# Reshaping a nanobody against ribosomal protein eL31

The surface in question lies on the large ribosomal subunit protein eL31 from Pyrobaculum calidifontis. It is mostly helical, with strands along one edge, and it mixes charged, polar and hydrophobic side chains.

Target sequence: MSEEKKVVLTREYVINLRRTREVSRTKRAKYAVGLIRRFVARHLKVEPKAVKLGQALNEALWARSIEKPPRRVHVVVEKLDDGTVRVELKQ

Starting nanobody: QLQLVESGGGLVQAGGSLRLSCTASGSTSIMGWFRQGPGKEREFVAYIRWSDGKTYYADSVKGRFTISRDNAKNTLYLQMNSLKSEDTAVYYCAAGPSGSPDGEGVWGKGTRVTVSS

The predicted pose of the binder on its target:
């Protein structure tokens, strides 16, 4: 019996991050993660805690929040059969 | 879990120099320094991307502070020159969010730097 989770839904989104400019540099990354998590949770009708941002996305948000916050981010969102949702940068 | 240990803080006269160190217990992609002065919010100082050595500095420290690394020792440095009283703060080593679901990085305990006039 496999414990590997299957992707049951894939979506792509462009998420507006302009509001991150309204907070201090040290808080922008956390704020940006929150925006993305809430957006995805709303659109896929899941609990925000079920939304997991990928490592590359998290690190990009951290670095860019210090330099110049991006106005938007392009992401690929995958819902798994256990109800968790993965979010990663679209290249 | 990644752990960060800072050292090198102390008391120094204005115009002097001090070198901070931060040893990481494992691999990370981005590390940096933040600081929190008396009665102020924590603010960014500098970061370095581990893969290519790219650096970025806050305007308030450009030309006076230098961030560097020693890959063999997993150690991050902050050379602080021409210190001013406004540089007085607890300095925190930070690493980008590795495994953190809320987008926050990993922080050290901090090392205190006091610049006397």
């Amino acid at each position: 019996m496999s414990e590997e989770k299957k992707v049951v839904l894939t979506r792509e989104y462009v998420i507006n991050l302009r509001r991150t400019r309204e907070v201090s540099r040290t808080k922008r990354a956390k704020y940006a993660v929150g925006l993305i998590r809430r957006f995805v949770a709303r659109h896929l009708k899941v609990e925000p805690k079920a939304v997991k941002l990928g490592q590359a996305l998290n690190e990009a948000l951290w670095a860019r929040s210090i330099e110049k916050p991006p106005r938007r981010v392009h992401v690929v969102v995958e819902k798994l059969d256990d109800g968790t949702v993965r979010v990663e940068l679209k290249q | 879990q990644l752990q960060l240990v800072e050292s090198g803080g102390g008391l120094v006269q204005a115009g002097g120099s001090l070198r901070l160190s931060c040893t990481a217990s494992g691999s990370t992609s981005i590390m940096g320094w933040f600081r929190q002065g008396p009665g102020k919010e924590r603010e960014f100082v500098a970061y370095i991307r581990w893969s290519d050595g790219k650096t970025y500095y806050a305007d308030s420290v450009k030309g006076r502070f230098t961030i560097s690394r020693d890959n063999a020792k997993n150690t991050l440095y902050l050379q602080m020159n021409s210190l001013k009283s406004e540089d007085t703060a607890v300095y925190y080593c930070a690493a980008g969010p590795s495994g953190s679901p809320d987008g926050e990085g990993v922080w050290g305990k901090g090392t205190r730097v006091t610049v006397s006039s």

All structures and changes in binding described here were computed, and none was checked by experiment. Residues are numbered sequentially along each chain, without an antibody numbering scheme, and every replacement was in the binder.

## Step 1: Ile30 to Val, Gly99 to Thr, Pro101 to Tyr

Ile30 sat in CDR1, and Gly99 and Pro101 in CDR3. Their contacts were unknown, since the starting nanobody could not be placed reliably on the target. The variant ranked worse and was dropped. Its placement was also uncertain, leaving no structural explanation.

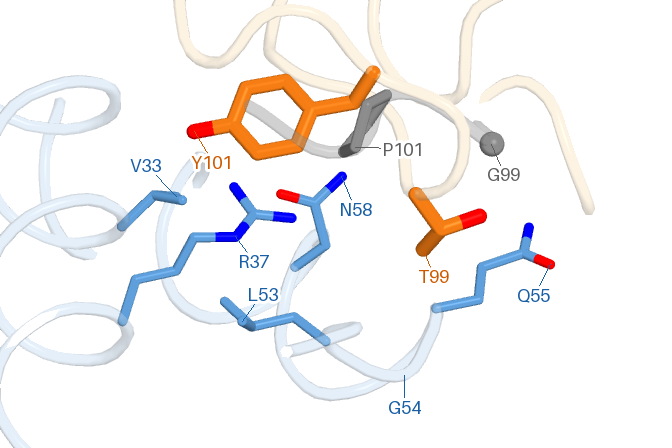
Pro101 to Tyr and Gly99 to Thr near target Arg37, Gln55 and Asn58, with old side chains gray, new ones orange and target residues blue. The close-ups each come from a single predicted structure, whose polar contacts are dashed; only those that persist from model to model count as bonds in the text.

## Step 2: Gly96 to Leu, Pro101 to Thr

Neither CDR3 residue had an identifiable partner in the starting design. With both replaced, the modelled interaction got stronger, and this became the current lead. A defined pose emerged, with Leu96 against the target's Asn58, Glu59 and Trp62. Thr101 touched target Lys52 and hydrogen-bonded through its backbone to target Arg37. Leucine plausibly supplied a hydrophobic anchor, although neither replacement was tested alone.

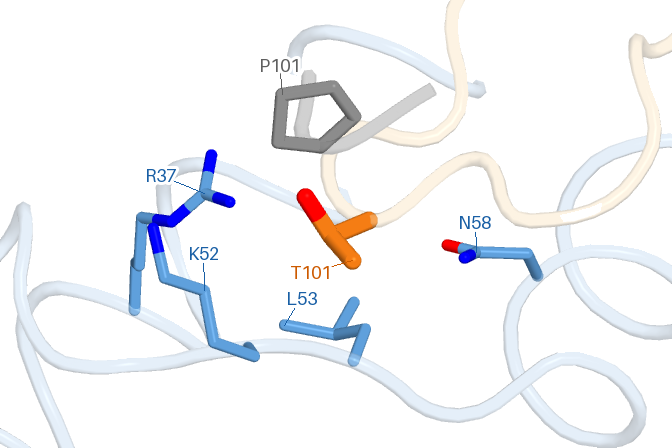
Pro101 to Thr beside target Arg37, Lys52, Leu53 and Asn58.

## Step 3: Ser29 to Tyr, Ala95 to Ile, Gly105 to Met

Ser29 in CDR1 rested on target Gln55 and Glu59, while Ala95 and Gly105, at opposite ends of CDR3, grazed target Trp62. Enlarging all three was predicted to be harmful, so the lead stayed. The pose became uncertain, perhaps because there was too little room for the added bulk.

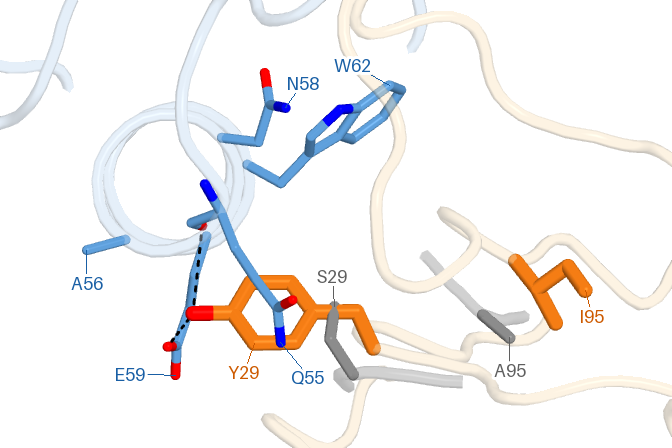
Ser29 to Tyr and Ala95 to Ile near target Gln55, Glu59 and Trp62.

## Step 4: Ile30 to Arg, Asp102 to Thr

Ile30 lay against target Glu59 and Trp62, and Asp102 in CDR3 brushed target Val33, Arg37 and Asn58. This pair came out far behind in the prediction and was discarded. No dependable pose remained. Arginine may have put a charge where nonpolar packing was needed, but losing the aspartate could also have mattered.

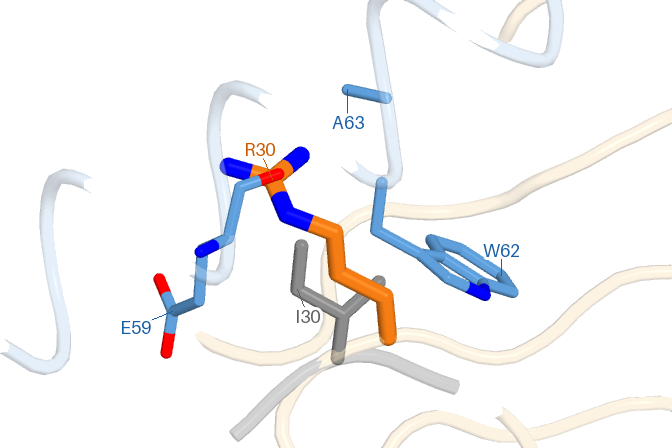
Ile30 to Arg beside target Glu59, Trp62 and Ala63.

## Step 5: Leu96 to Tyr, Gly105 to Leu

Leu96 covered target Asn58, Glu59 and Trp62, and Gly105 just reached the same tryptophan. The design ranked worse and was not kept. It could not be positioned with confidence, possibly because the larger side chains crowded the base of CDR3.

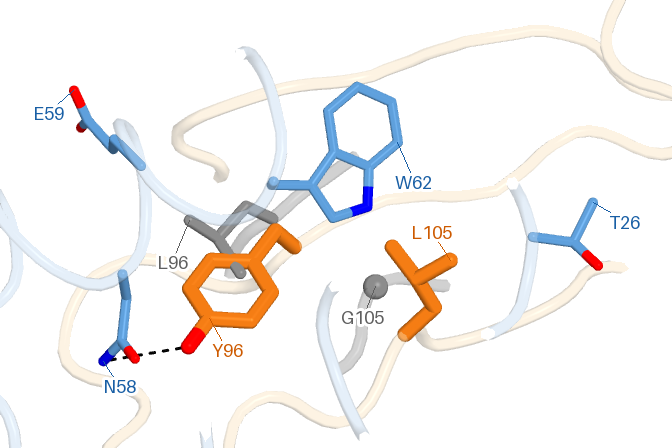
Leu96 to Tyr and Gly105 to Leu near target Thr26, Asn58, Glu59 and Trp62.

## Step 6: Tyr56 to Trp, Glu104 to Tyr

Tyr56, at the end of CDR2, leaned on target Glu67, and Glu104 in CDR3 formed a salt bridge with target Lys30. The replacements were predicted to be harmless but brought no clear gain, and the lead was unchanged.

Trp56 added a hydrogen bond to target Glu67, while Tyr104 kept contact with the lysine without pairing charges. Binder Phe34 reached target Trp62, and binder Ile30 left target Glu59. Gains and losses may have cancelled.

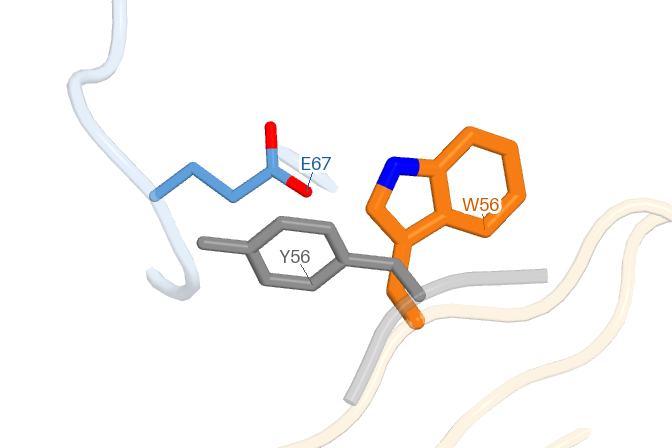
Tyr56 to Trp beside target Glu67.

## Step 7: Asp52 to Asn, Ser100 to Leu, Glu104 to Tyr

Asp52 in CDR2 had no lasting partner, Ser100 in CDR3 made a backbone hydrogen bond to target Asn58, and Glu104 paired with target Lys30. The modelled interaction got far stronger, and all three replacements entered the current lead.

Leu100 settled onto the target's strand residues Lys52, Leu53 and Arg86, and Tyr104 spread across its helical Lys30, Val33 and Arg37. Both patches combine a hydrophobic residue with long basic side chains, whose aliphatic stems probably suit leucine or an aromatic ring. Asn52 still made no persistent contact.

Polar contacts also rearranged. Binder Arg49 gained a salt bridge with target Glu59, and binder Thr101 hydrogen-bonded to target Asn58, while the backbone bond to target Arg37 passed to binder Asp102. This step alone could not apportion the credit.

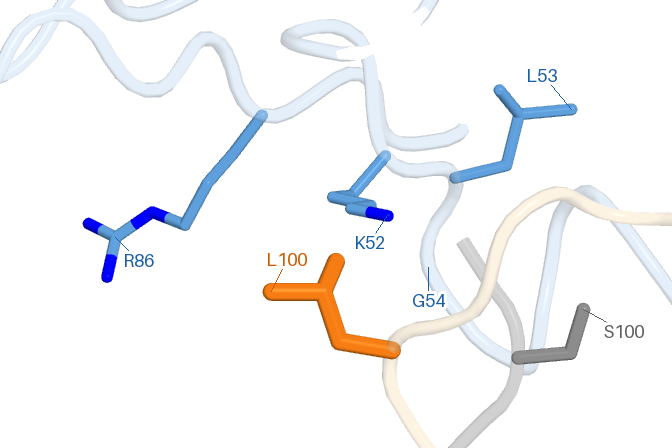
Ser100 to Leu near target Lys52, Leu53 and Arg86, with the old binder superimposed on the new pose.

## Step 8: Arg49 to Lys, Leu100 to Ser

Arg49 in CDR2 paired with target Glu59, and Leu100 occupied the strand patch. These replacements were expected to reduce affinity sharply and were rejected. Lys49 preserved the salt bridge, whereas Ser100 left the patch for a backbone bond to target Asn58, making the missing leucine the likelier cause.

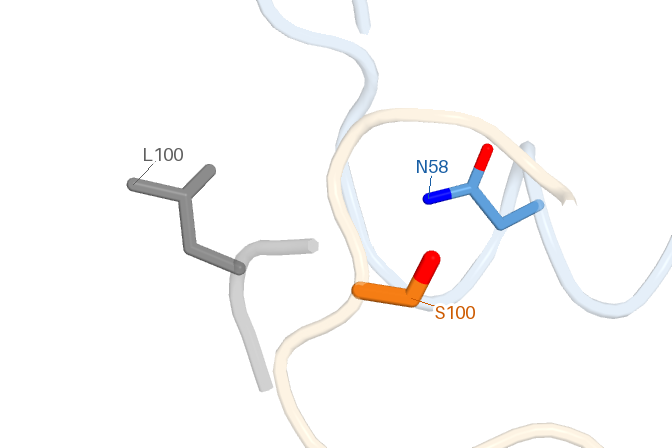
Leu100 to Ser near target Asn58, with the old binder superimposed on the new pose.

## Step 9: Ser29 to His, Gly99 to Tyr, Leu100 to Glu

Ser29 touched target Gln55 and Glu59, the Gly99 backbone bonded to that glutamine, and Leu100 lay on the strands. The variant ranked far worse, leaving the lead in place, and had no reliable pose. Glutamate may be a poor substitute for leucine despite the nearby positive charges, though either new ring could also have disrupted the fit.

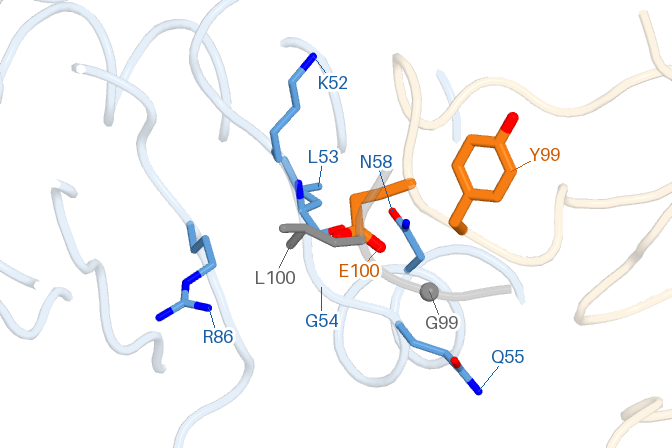
Leu100 to Glu and Gly99 to Tyr near target Lys52, Leu53, Gln55 and Arg86.

## Step 10: Leu100 to Ser

Here only Leu100, seated on target Lys52, Leu53 and Arg86, was replaced. Serine came out far behind in the prediction, so leucine stayed. Ser100 again bonded through its backbone to target Asn58, and the distant binder Tyr47 lost its packing against target Ala63 and Ile66. This isolated the importance of Leu100 and suggested that it helped seat the whole nanobody.

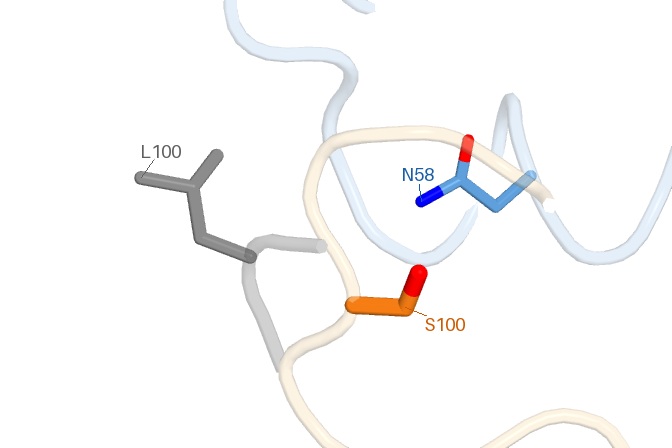
Leu100 to Ser beside target Asn58, with the old binder overlaid on the new pose.

## Step 11: Lys54 to Arg

Lys54 in CDR2 made no consistent contact with the target. Arginine ranked slightly better and joined the current lead. It found no regular partner either, so the contacts did not explain the small gain.

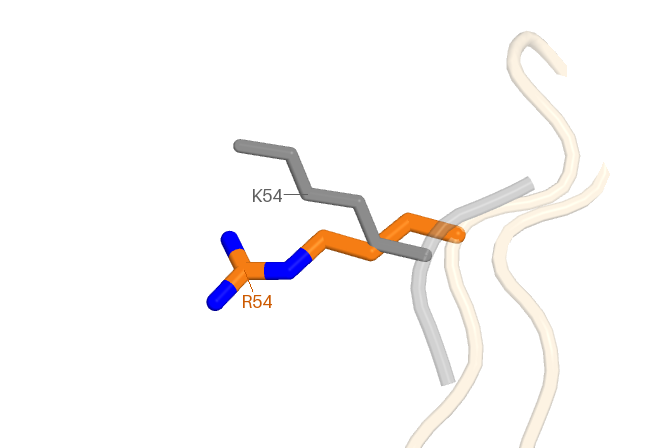
Lys54 to Arg, with no target residue close enough to draw.

## Step 12: Leu100 to Ser, Thr101 to Asp, Tyr104 to Glu

Leu100 and Tyr104 covered their two patches, while Thr101 hydrogen-bonded to target Asn58 and, backbone to backbone, to target Leu53. The modelled interaction got much weaker, and the variant was set aside.

The pose shifted, with Ser100 bonding to target Asn58, the Asp101 backbone to target Arg37, and Glu104 pairing with target Lys30. These polar contacts apparently could not repay the lost packing, perhaps because water competes for them.

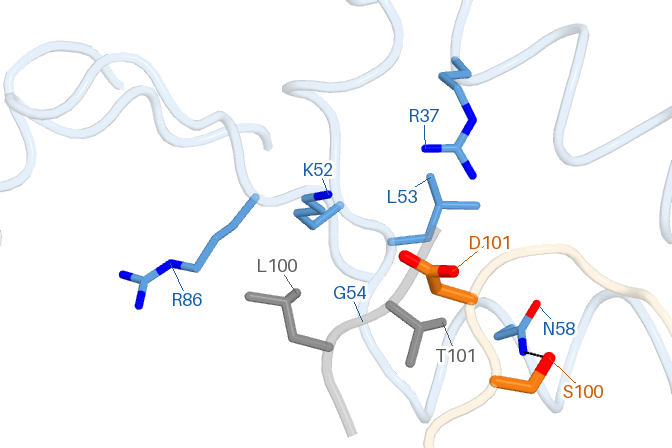
Thr101 to Asp and Leu100 to Ser near target Arg37, Lys52, Leu53 and Asn58.

## Step 13: Tyr47 to Val, Tyr56 to Asn

Tyr47, just before CDR2, lay across target Trp62, Ala63 and Ile66 and hydrogen-bonded to target Glu67. Tyr56 covered target Ile66 and Glu67. Removing both rings was predicted to be very harmful, and the tyrosines were retained.

Val47 and Asn56 only skimmed the target around Ala63 and Ser65, and the binder's framework Phe34 lost target Thr26 and Trp62. The shorter side chains probably could not fill the space along this helix.

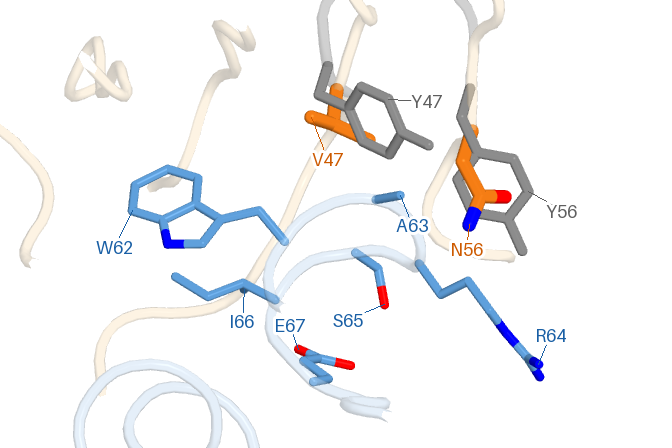
Tyr47 to Val and Tyr56 to Asn along target Trp62 through Glu67.

## Step 14: Ser29 to Asn, Ile30 to Met

Ser29 contacted target Gln55 and Glu59, and Ile30 target Glu59 and Trp62. The pair came out behind in the prediction and was dropped. Asn29 nevertheless gained hydrogen bonds to target Gln55, and Met30 kept the isoleucine's partners. Binder Asp102 lost its backbone bond to target Arg37, but the local contacts offered no clear explanation.

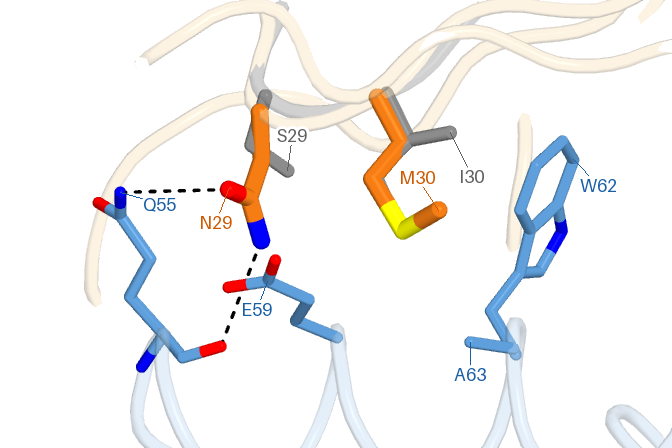
Ile30 to Met and Ser29 to Asn near target Gln55, Glu59 and Trp62.

## Step 15: Ser29 to Lys, Arg54 to Lys

Ser29 sat against target Gln55 and Glu59, while Arg54 had no stable partner. The combination was expected to reduce affinity greatly, and the lead stood. No trustworthy pose was found. Because the difference between lysine and arginine at position 54 had been slight, Lys29 was probably the main problem, perhaps being too long for the site.

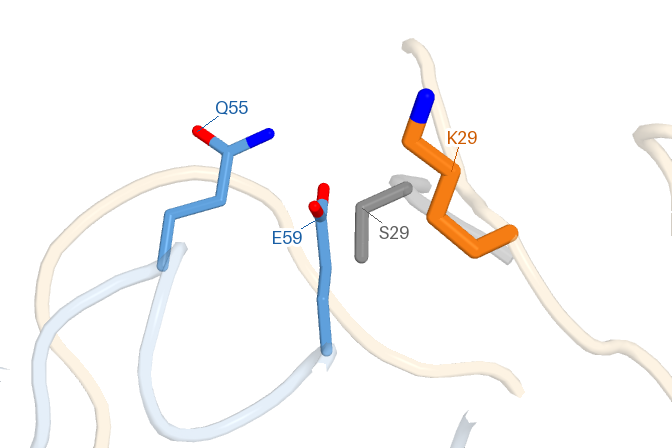
Ser29 to Lys beside target Gln55 and Glu59.

## Step 16: Gly32 to Tyr, Tyr104 to Asn

Gly32, at the end of CDR1, lightly touched target Trp62, and Tyr104 covered target Lys30, Val33 and Arg37. The design ranked slightly worse and was not adopted.

Asn104 kept only glancing contacts. Tyr32 reached target Ile66, but binder Ile30, Phe34 and Tyr47 all lost their packing against target Trp62. The new ring may have partly offset the losses while displacing its neighbours.

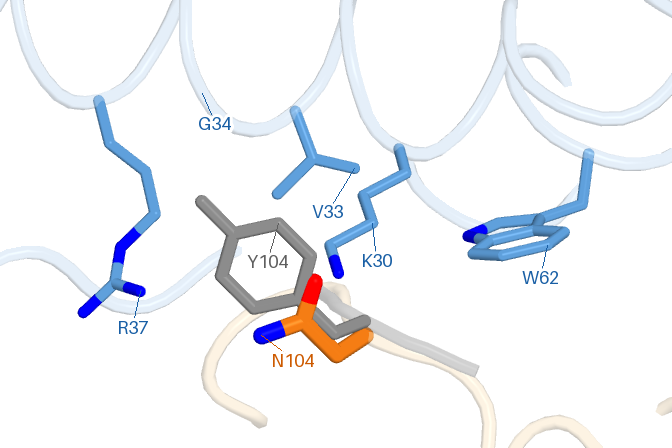
Tyr104 to Asn near target Lys30, Val33, Arg37 and Trp62.

## The resulting nanobody and the target's preferences

The best design was the lead from step 11, carrying Asp52 to Asn, Lys54 to Arg, Gly96 to Leu, Ser100 to Leu, Pro101 to Thr and Glu104 to Tyr. It ranked far better than the start, although its interface was predicted with only moderate confidence.

Final nanobody: QLQLVESGGGLVQAGGSLRLSCTASGSTSIMGWFRQGPGKEREFVAYIRWSNGRTYYADSVKGRFTISRDNAKNTLYLQMNSLKSEDTAVYYCAALPSGLTDGYGVWGKGTRVTVSS

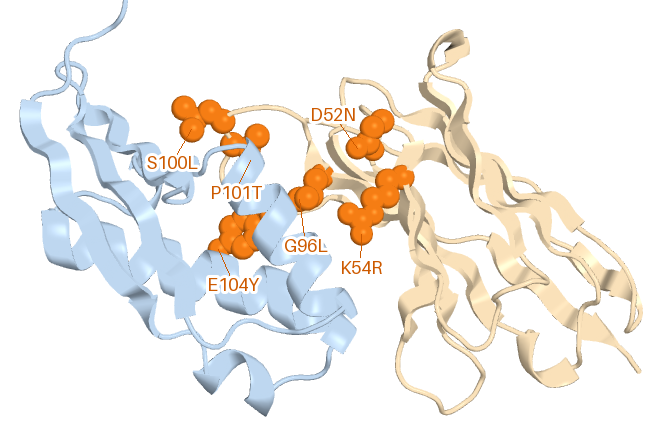
The final complex, with the target pale blue, the binder pale orange and side chains that differ from the start as orange spheres.

The predictions favored a CDR3 that laid nonpolar surface across the target. The clearest case was leucine at binder position 100, against target Lys52, Leu53 and Arg86. Leucine at 96, on target Asn58 and Trp62, and tyrosine at 104, on target Lys30, Val33 and Arg37, were supported only in combination with other replacements. Between them, binder Gly99, Thr101 and Asp102 supplied hydrogen bonds, largely through the backbone.

Along the target's helix from Trp62 to Glu67, the favored design used aromatic side chains at binder positions 47 and 56, backed by framework Phe34 and Phe44. Around target Glu59, it kept a small serine at binder position 29, isoleucine at 30 and a positive charge at 49.

The predictions disfavored variants with a polar residue at binder position 100, a larger one at 29, added bulk at 95 or 96 together with 105, or short side chains at both 47 and 56. Extra hydrogen bonds or salt bridges were no guarantee of a better ranking, especially when they came at the cost of packing.